User: A phenylalanine on one helix marks this site on the DUF4911 domain-containing protein from a Deltaproteobacteria bacterium, and I have a nanobody to go against it.

Target: MNSVVLRLARKDIAYVKFILEGYDGLGVMRTLDPYTARVVIEYPKAQYDVLASLIDALKKERVVKEVLSWQA

Starting binder: QVQLVESGGGLVQAGGSLRLSCAASGFTVSSNNMAWYRQAPGKEREWVAAIKRNSDATRYADSVKGRFTISRDNAKNTVYLQMNSLKPEDTAVYYCNVLRLTTSGVVERYWGQGTQVTVSA

Predicted complex (target, then binder):
Amino acid sequence: MNSVVLRLARKDIAYVKFILEGYDGLGVMRTLDPYTARVVIEYPKAQYDVLASLIDALKKERVVKEVLSWQA
Amino acid sequence: QVQLVESGGGLVQAGGSLRLSCAASGFTVSSNNMAWYRQAPGKEREWVAAIKRNSDATRYADSVKGRFTISRDNAKNTVYLQMNSLKPEDTAVYYCNVLRLTTSGVVERYWGQGTQVTVSA
């Protein structure tokens, strides 16, 4: 299981979780630090391209502020 | 071809109500995450409300909780935003949005043209 760590806009943590839950099997999000809005998404390796496309779309809207790391 | 057309905006006094409509074509609203955003002059566009694909689950920004309700009518392929207890701070252009995930793994985001809501004191 792979993971990606993100920094979000704090006001959008619940929204990003809501979006992610709308796509079965894409990934599971946990909040690492609600104060700094750091979250981790655990995802199957096969879902990398789809999840990366979603994250890119959310970066364009300033919902995702920063991709901190991708971890195998 | 995906289209979203918002309507129902206007001028309303503080404390009043409006219902916005978002008529969708080229996709089924019930099978997609749908959202409302708004943008006041000089500010970033902000998320307001969302309704989950294949479900009636909804979520709201803290600033509108208890006052706004998102819903959809699957037969009309339309999403609504019921706005009650309106405040001057709600003045903005309101946009409907769909974020679609295609079977090829491409994420596509489509916006409507927007509808102006003006709330006078």

Model: That is the target's Phe18, covered by the binder's CDR2, while CDR3 reaches the target's Tyr23 and another helix. Every structure, gain, loss and tie here is a computational estimate, not a measurement. Numbering is sequential along each chain, and each step mutates the incumbent, the best binder so far.

User: Can I order tyrosine in place of Val107 without losing binding?

Model: No, predicted binding drops. This CDR3 valine rests on the target's Ser53 and Leu54, its backbone hydrogen-bonding to Ser53. Tyrosine yields no reliable pose, leaving the cause unclear.

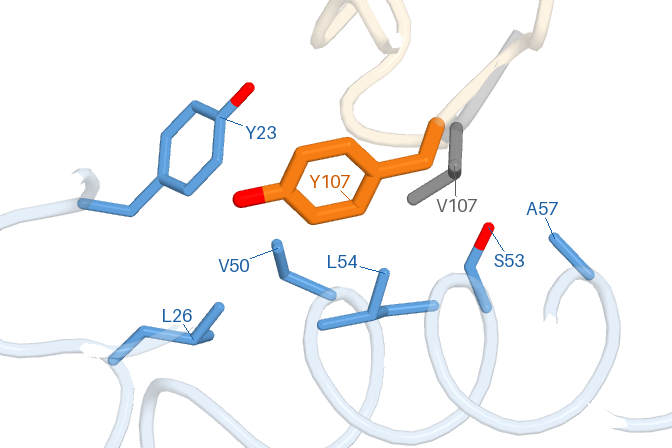
Tyrosine (orange) in place of Val107 (gray), with target residues in blue, including Ser53 and Leu54. Each close-up shows one of several predicted models, with close polar atoms joined by dashes; some don't hold up in repeat predictions, and the text doesn't count them.

User: Do alanine in place of Lys52 and aspartate in place of Arg100 help or hurt?

Model: They are a predicted liability. Lys52 in CDR2 lies against the target's Phe18, Glu21 and Gly22, while Arg100 in CDR3 only grazes its Tyr23. The variant cannot be placed confidently, and neither mutation can be singled out.

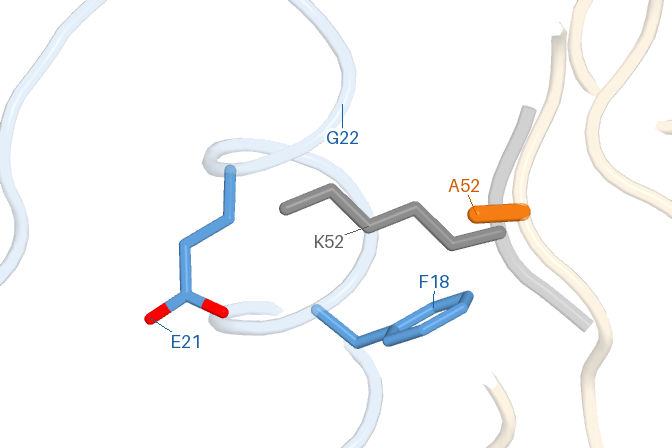
Alanine in place of Lys52, by target Phe18, Glu21 and Gly22.

User: How does tyrosine in place of Arg109 affect the favourability of binding?

Model: It is essentially unaffected in the model. This CDR3 position still touches the target's Glu61 but loses its salt bridge. The binder's Arg45 forms one instead, perhaps compensating. Arg109 stays.

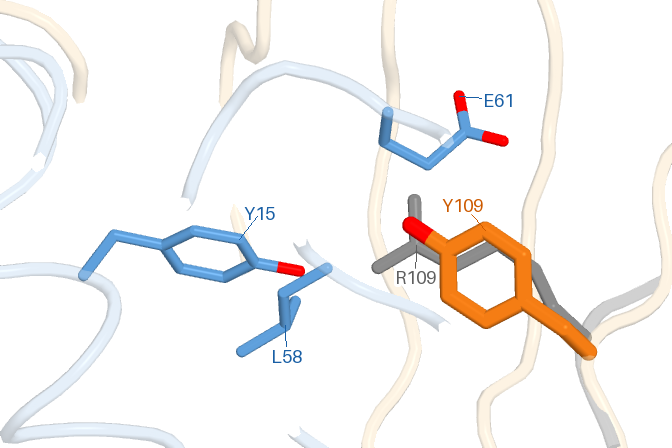
Tyrosine in place of Arg109, by target Leu58 and Glu61.

User: My colleague thinks aspartate in place of the binder's Ala57 weakens binding. Does it?

Model: No, predicted binding is comparable. Either side chain at this CDR2 position leans on the target's Phe18, so charge seems tolerated but unrewarded. Alanine stays.

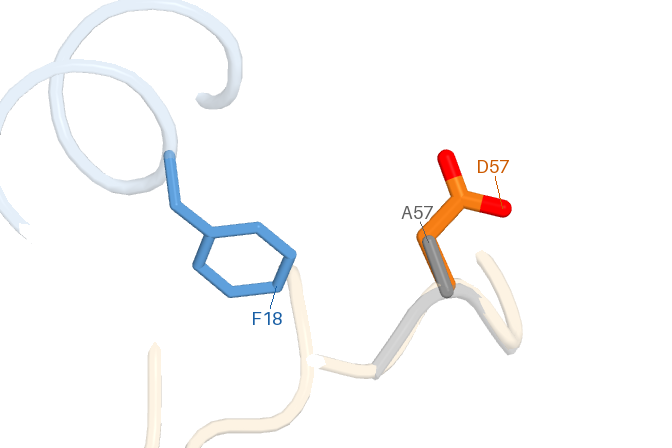
Aspartate in place of Ala57, by target Phe18.

User: Which way do tryptophan in place of Asn33 and methionine in place of Ile51 shift affinity?

Model: Downward, by prediction. Asn33 in CDR1 brushes the target's Ile19, Gly22 and Tyr23, and Ile51 in CDR2 brushes its Phe18. No dependable pose emerges. Tryptophan may be too bulky, though methionine could contribute.

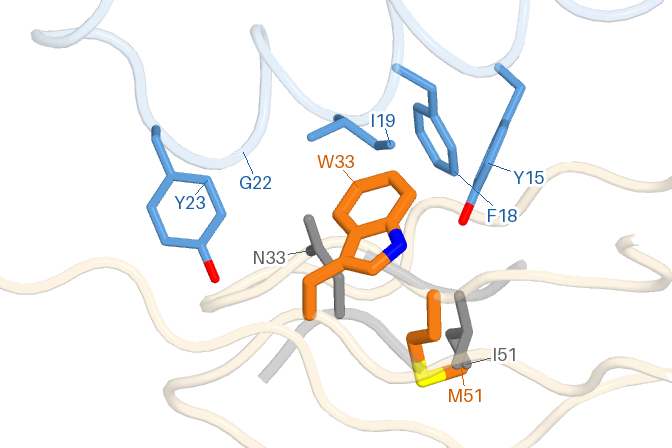
Tryptophan in place of Asn33 and methionine in place of Ile51, near target Phe18, Ile19 and Tyr23.

User: Is isoleucine in place of Arg109 safe to order?

Model: Yes, predicted binding improves, making this the incumbent. Isoleucine trades the salt bridge with the target's Glu61 for contact with its Ala57, and binder Leu99 reaches target Ile19. A compact nonpolar group plausibly suits this helix face, even though binder Tyr37 loses a hydrogen bond to target Tyr15.

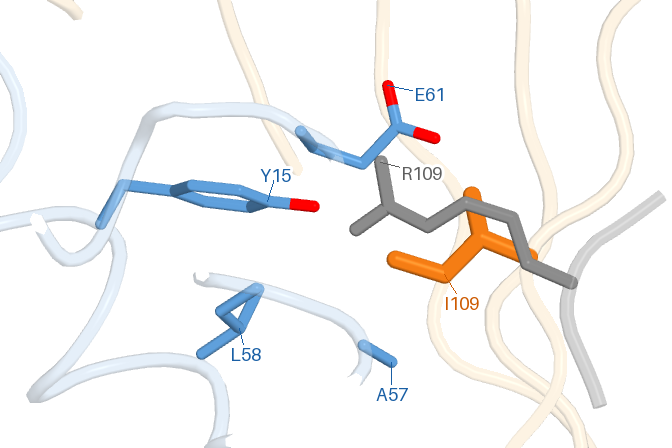
Isoleucine in place of Arg109, by target Ala57 and Glu61.

User: Are tryptophan in place of Arg59 and leucine in place of Val106 an improvement or a liability?

Model: A liability, the model says. In CDR2, tryptophan keeps arginine's contact with the target's Phe18 but loses Ala14, and binder Ala35 and Ala50 leave target Tyr15. CDR3 position 106 skims target Ser53 either way. That suggests tryptophan is responsible, without proving it.

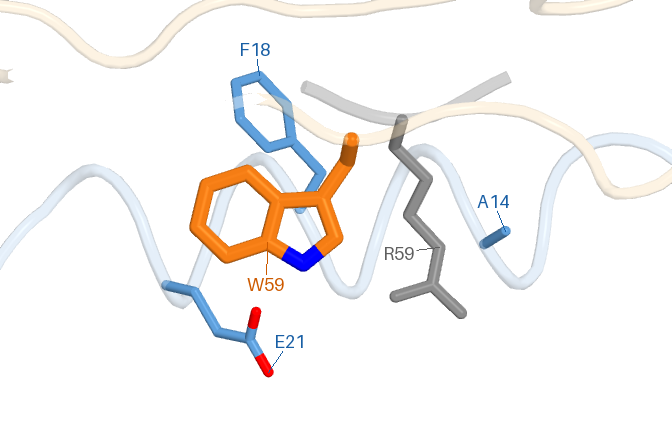
Tryptophan in place of Arg59, by target Ala14, Phe18 and Glu21.

User: Does aspartate in place of Thr58 change how favourable binding is?

Model: Not appreciably, by prediction. Both residues sit in CDR2 at the fringe of the target's Phe18, probably too peripheral to matter. Threonine stays.

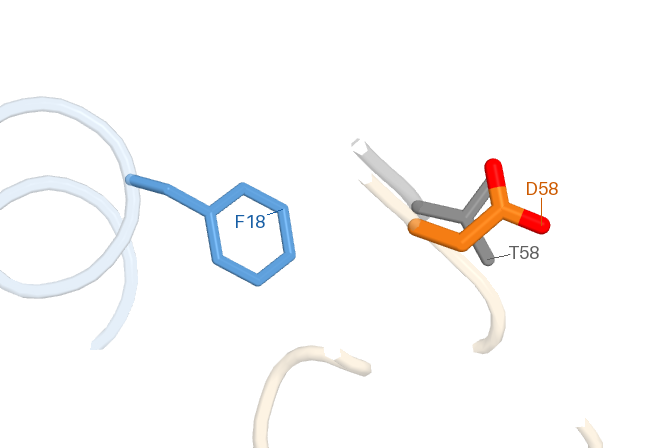
Aspartate in place of Thr58, near target Phe18.

User: My colleague expects weaker binding with asparagine in place of Arg59 and aspartate in place of Val107. Is that so?

Model: The prediction agrees. Asparagine keeps the target's Phe18 but loses Ala14, while aspartate gives up Ser53 and Leu54 and finds no lasting partner. Charge probably suits that largely nonpolar patch poorly, but either mutation could be costly.

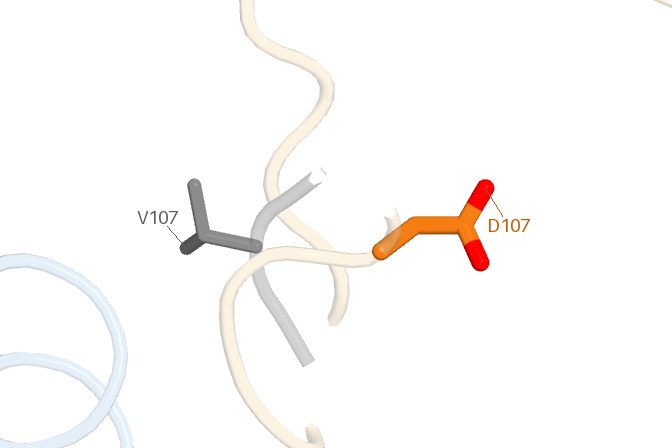
Aspartate in place of Val107, with the old binder laid onto the new pose.

User: Predict how phenylalanine in place of Val107 shifts affinity.

Model: Upward; it likely rises, and this becomes the incumbent. The ring keeps valine's contacts and backbone hydrogen bond, adding the target's Tyr23, Leu26 and Val50. It seems to fill a hydrophobic pocket. Tyrosine's hydroxyl may have been unwelcome there, although that variant also still had Arg109.

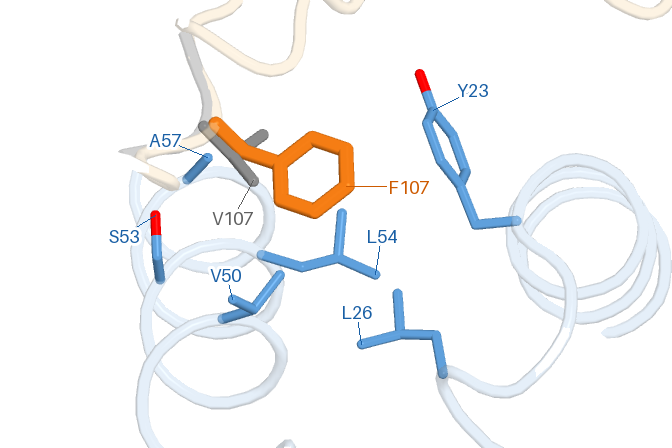
Phenylalanine in place of Val107, among target Tyr23, Leu26, Val50, Ser53 and Leu54.

User: Can I order glycine in place of the binder's Ala57 without a penalty?

Model: Yes, modelled binding holds steady. Alanine now hardly reaches the target's Phe18, nor does glycine, so the methyl probably adds little. Binder Arg45 loses its salt bridge to target Glu61 without evident cost. Alanine stays.

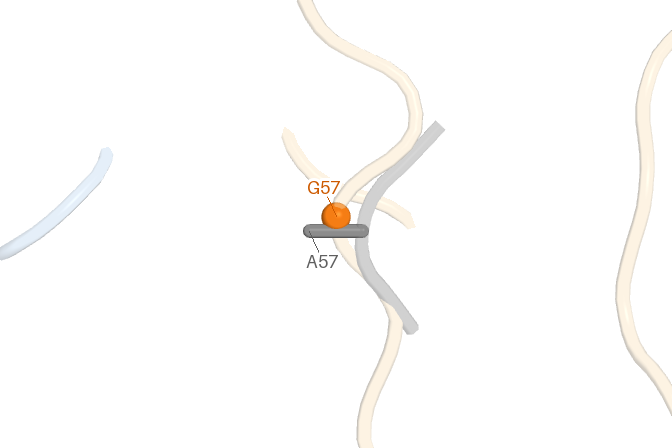
Glycine in place of the binder's Ala57.

User: Does glutamine in place of Arg53 help or hinder?

Model: It hinders predicted binding. This CDR2 position retains its hydrogen bond to the backbone of the target's Gly22 and its contact with Tyr23, but no longer lies against Gly22. Arginine's length or charge may matter.

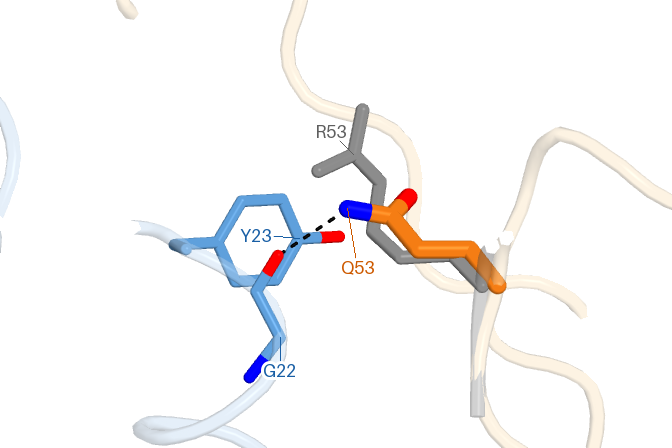
Glutamine in place of Arg53, by target Gly22 and Tyr23.

User: How favourable is binding with isoleucine in place of Asn33 and glutamine in place of Lys52?

Model: Far more favourable, by prediction, and both are carried forward. Isoleucine settles onto the target's Ile19 and Tyr23, which asparagine only brushed. Glutamine gives up lysine's salt bridge to target Glu21 but hydrogen-bonds to the backbone of Phe18, still touching that residue. Both changes plausibly improve the fit; their shares are unknown.

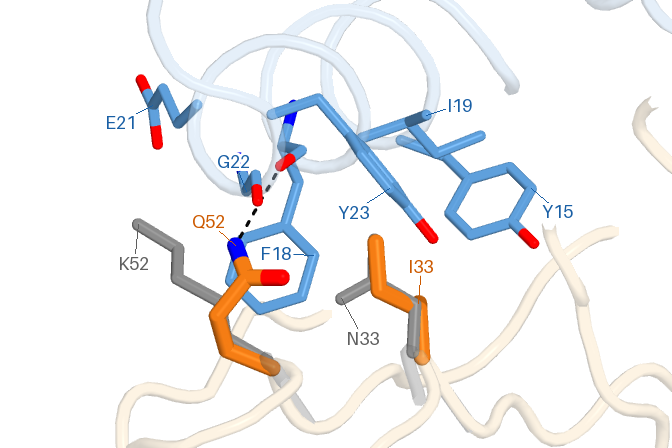
Isoleucine in place of Asn33 and glutamine in place of Lys52, by target Phe18, Ile19 and Tyr23.

User: Is my colleague right that phenylalanine in place of Ile33 binds more poorly?

Model: Yes, according to the model. The ring keeps the target's Ile19 but exchanges Tyr23 for Tyr15 and Phe18, while binder Trp47 and Arg59 lose target Ala14. Its bulk may unseat its neighbours. Isoleucine stays.

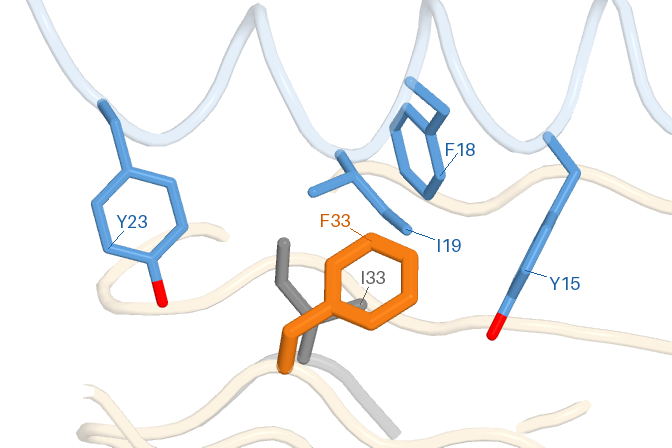
Phenylalanine in place of Ile33, among target Tyr15, Phe18, Ile19 and Tyr23.

User: Where does affinity go with glutamate in place of Leu99?

Model: It is expected to fall. This CDR3 leucine touches the target's Ile19 and Leu54. Glutamate abandons both and hydrogen-bonds to Tyr23, probably poor repayment for putting charge among hydrophobic groups.

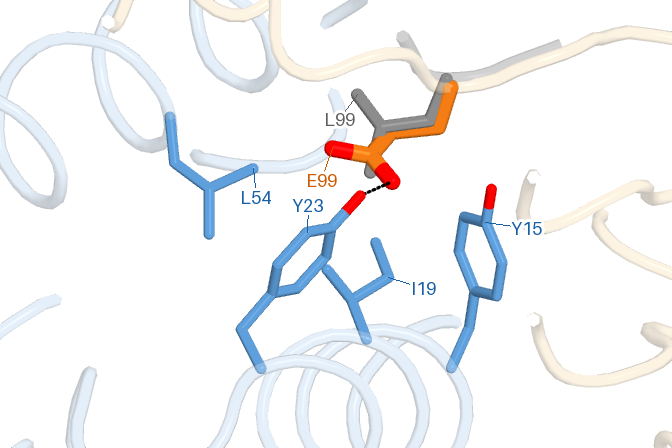
Glutamate in place of Leu99, near target Ile19, Tyr23 and Leu54.

User: Could I safely order tyrosine in place of Ile33 with serine in place of Arg53?

Model: No, predicted binding drops sharply. Tyrosine, like phenylalanine, leaves the target's Tyr23 for Tyr15 and Phe18. Serine keeps the hydrogen bond to target Gly22 but also loses Tyr23. Uncovering that ring from both positions may explain the size of the loss.

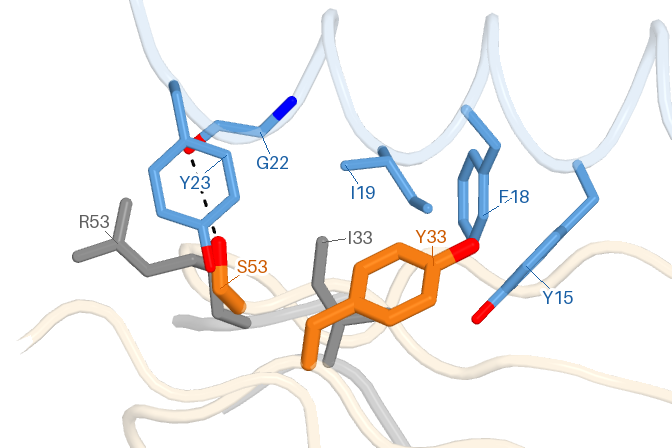
Tyrosine in place of Ile33 and serine in place of Arg53, near target Phe18, Gly22 and Tyr23.

User: Are alanine in place of Gln52 and valine in place of Phe107 a gain or a liability?

Model: A predicted liability. Alanine still touches the target's Phe18 but loses the hydrogen bond to its backbone. Valine picks up target Ala57 but relinquishes Tyr23, Leu26 and Val50. Valine's earlier showing against phenylalanine suggests it contributes; alanine's share is uncertain.

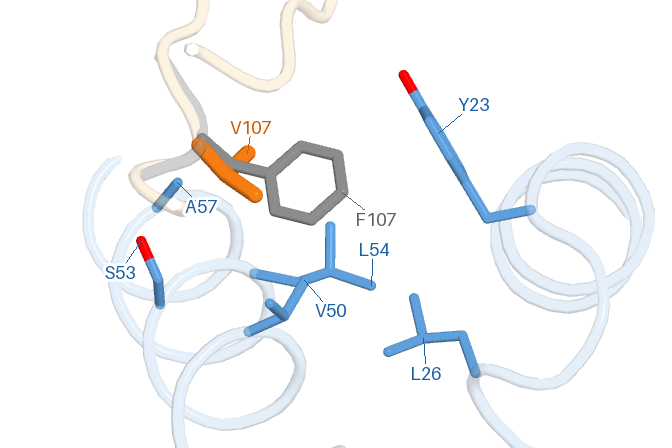
Valine in place of Phe107, by target Tyr23, Leu26, Val50, Ser53 and Leu54.

User: Which design is best overall?

Model: The incumbent with Ile33, Gln52, Phe107 and Ile109. Its modelled interface is confident, and it is predicted to bind far better than the start.

Final binder: QVQLVESGGGLVQAGGSLRLSCAASGFTVSSNIMAWYRQAPGKEREWVAAIQRNSDATRYADSVKGRFTISRDNAKNTVYLQMNSLKPEDTAVYYCNVLRLTTSGVFEIYWGQGTQVTVSA

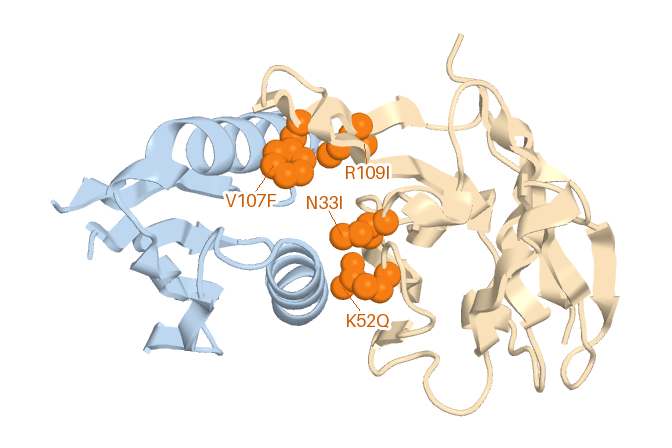
The final complex, target pale blue and binder pale orange, with side chains that differ from the start as orange spheres.

User: What does this target want from a binder?

Model: The predictions favor well-fitted nonpolar side chains: Phe107 among the target's Tyr23, Leu26, Val50 and Leu54, Leu99 against its Ile19 and Leu54, and Ile109 on its Ala57. They also favor Ile33 on the target's Ile19 and Tyr23, paired with Gln52 bonding to the backbone of its Phe18.

The binder's Arg53, at target Gly22 and Tyr23, looks worth keeping, as does Arg59, at target Ala14 and Phe18, though Arg59 never changes alone. Framework Tyr37 and Trp47 cover target Tyr15, while binder positions 57 and 58 seem permissive.

In the binder, the predictions argue against aromatics at 33, shorter side chains at 53, glutamate at 99, and tyrosine or probably aspartate at 107.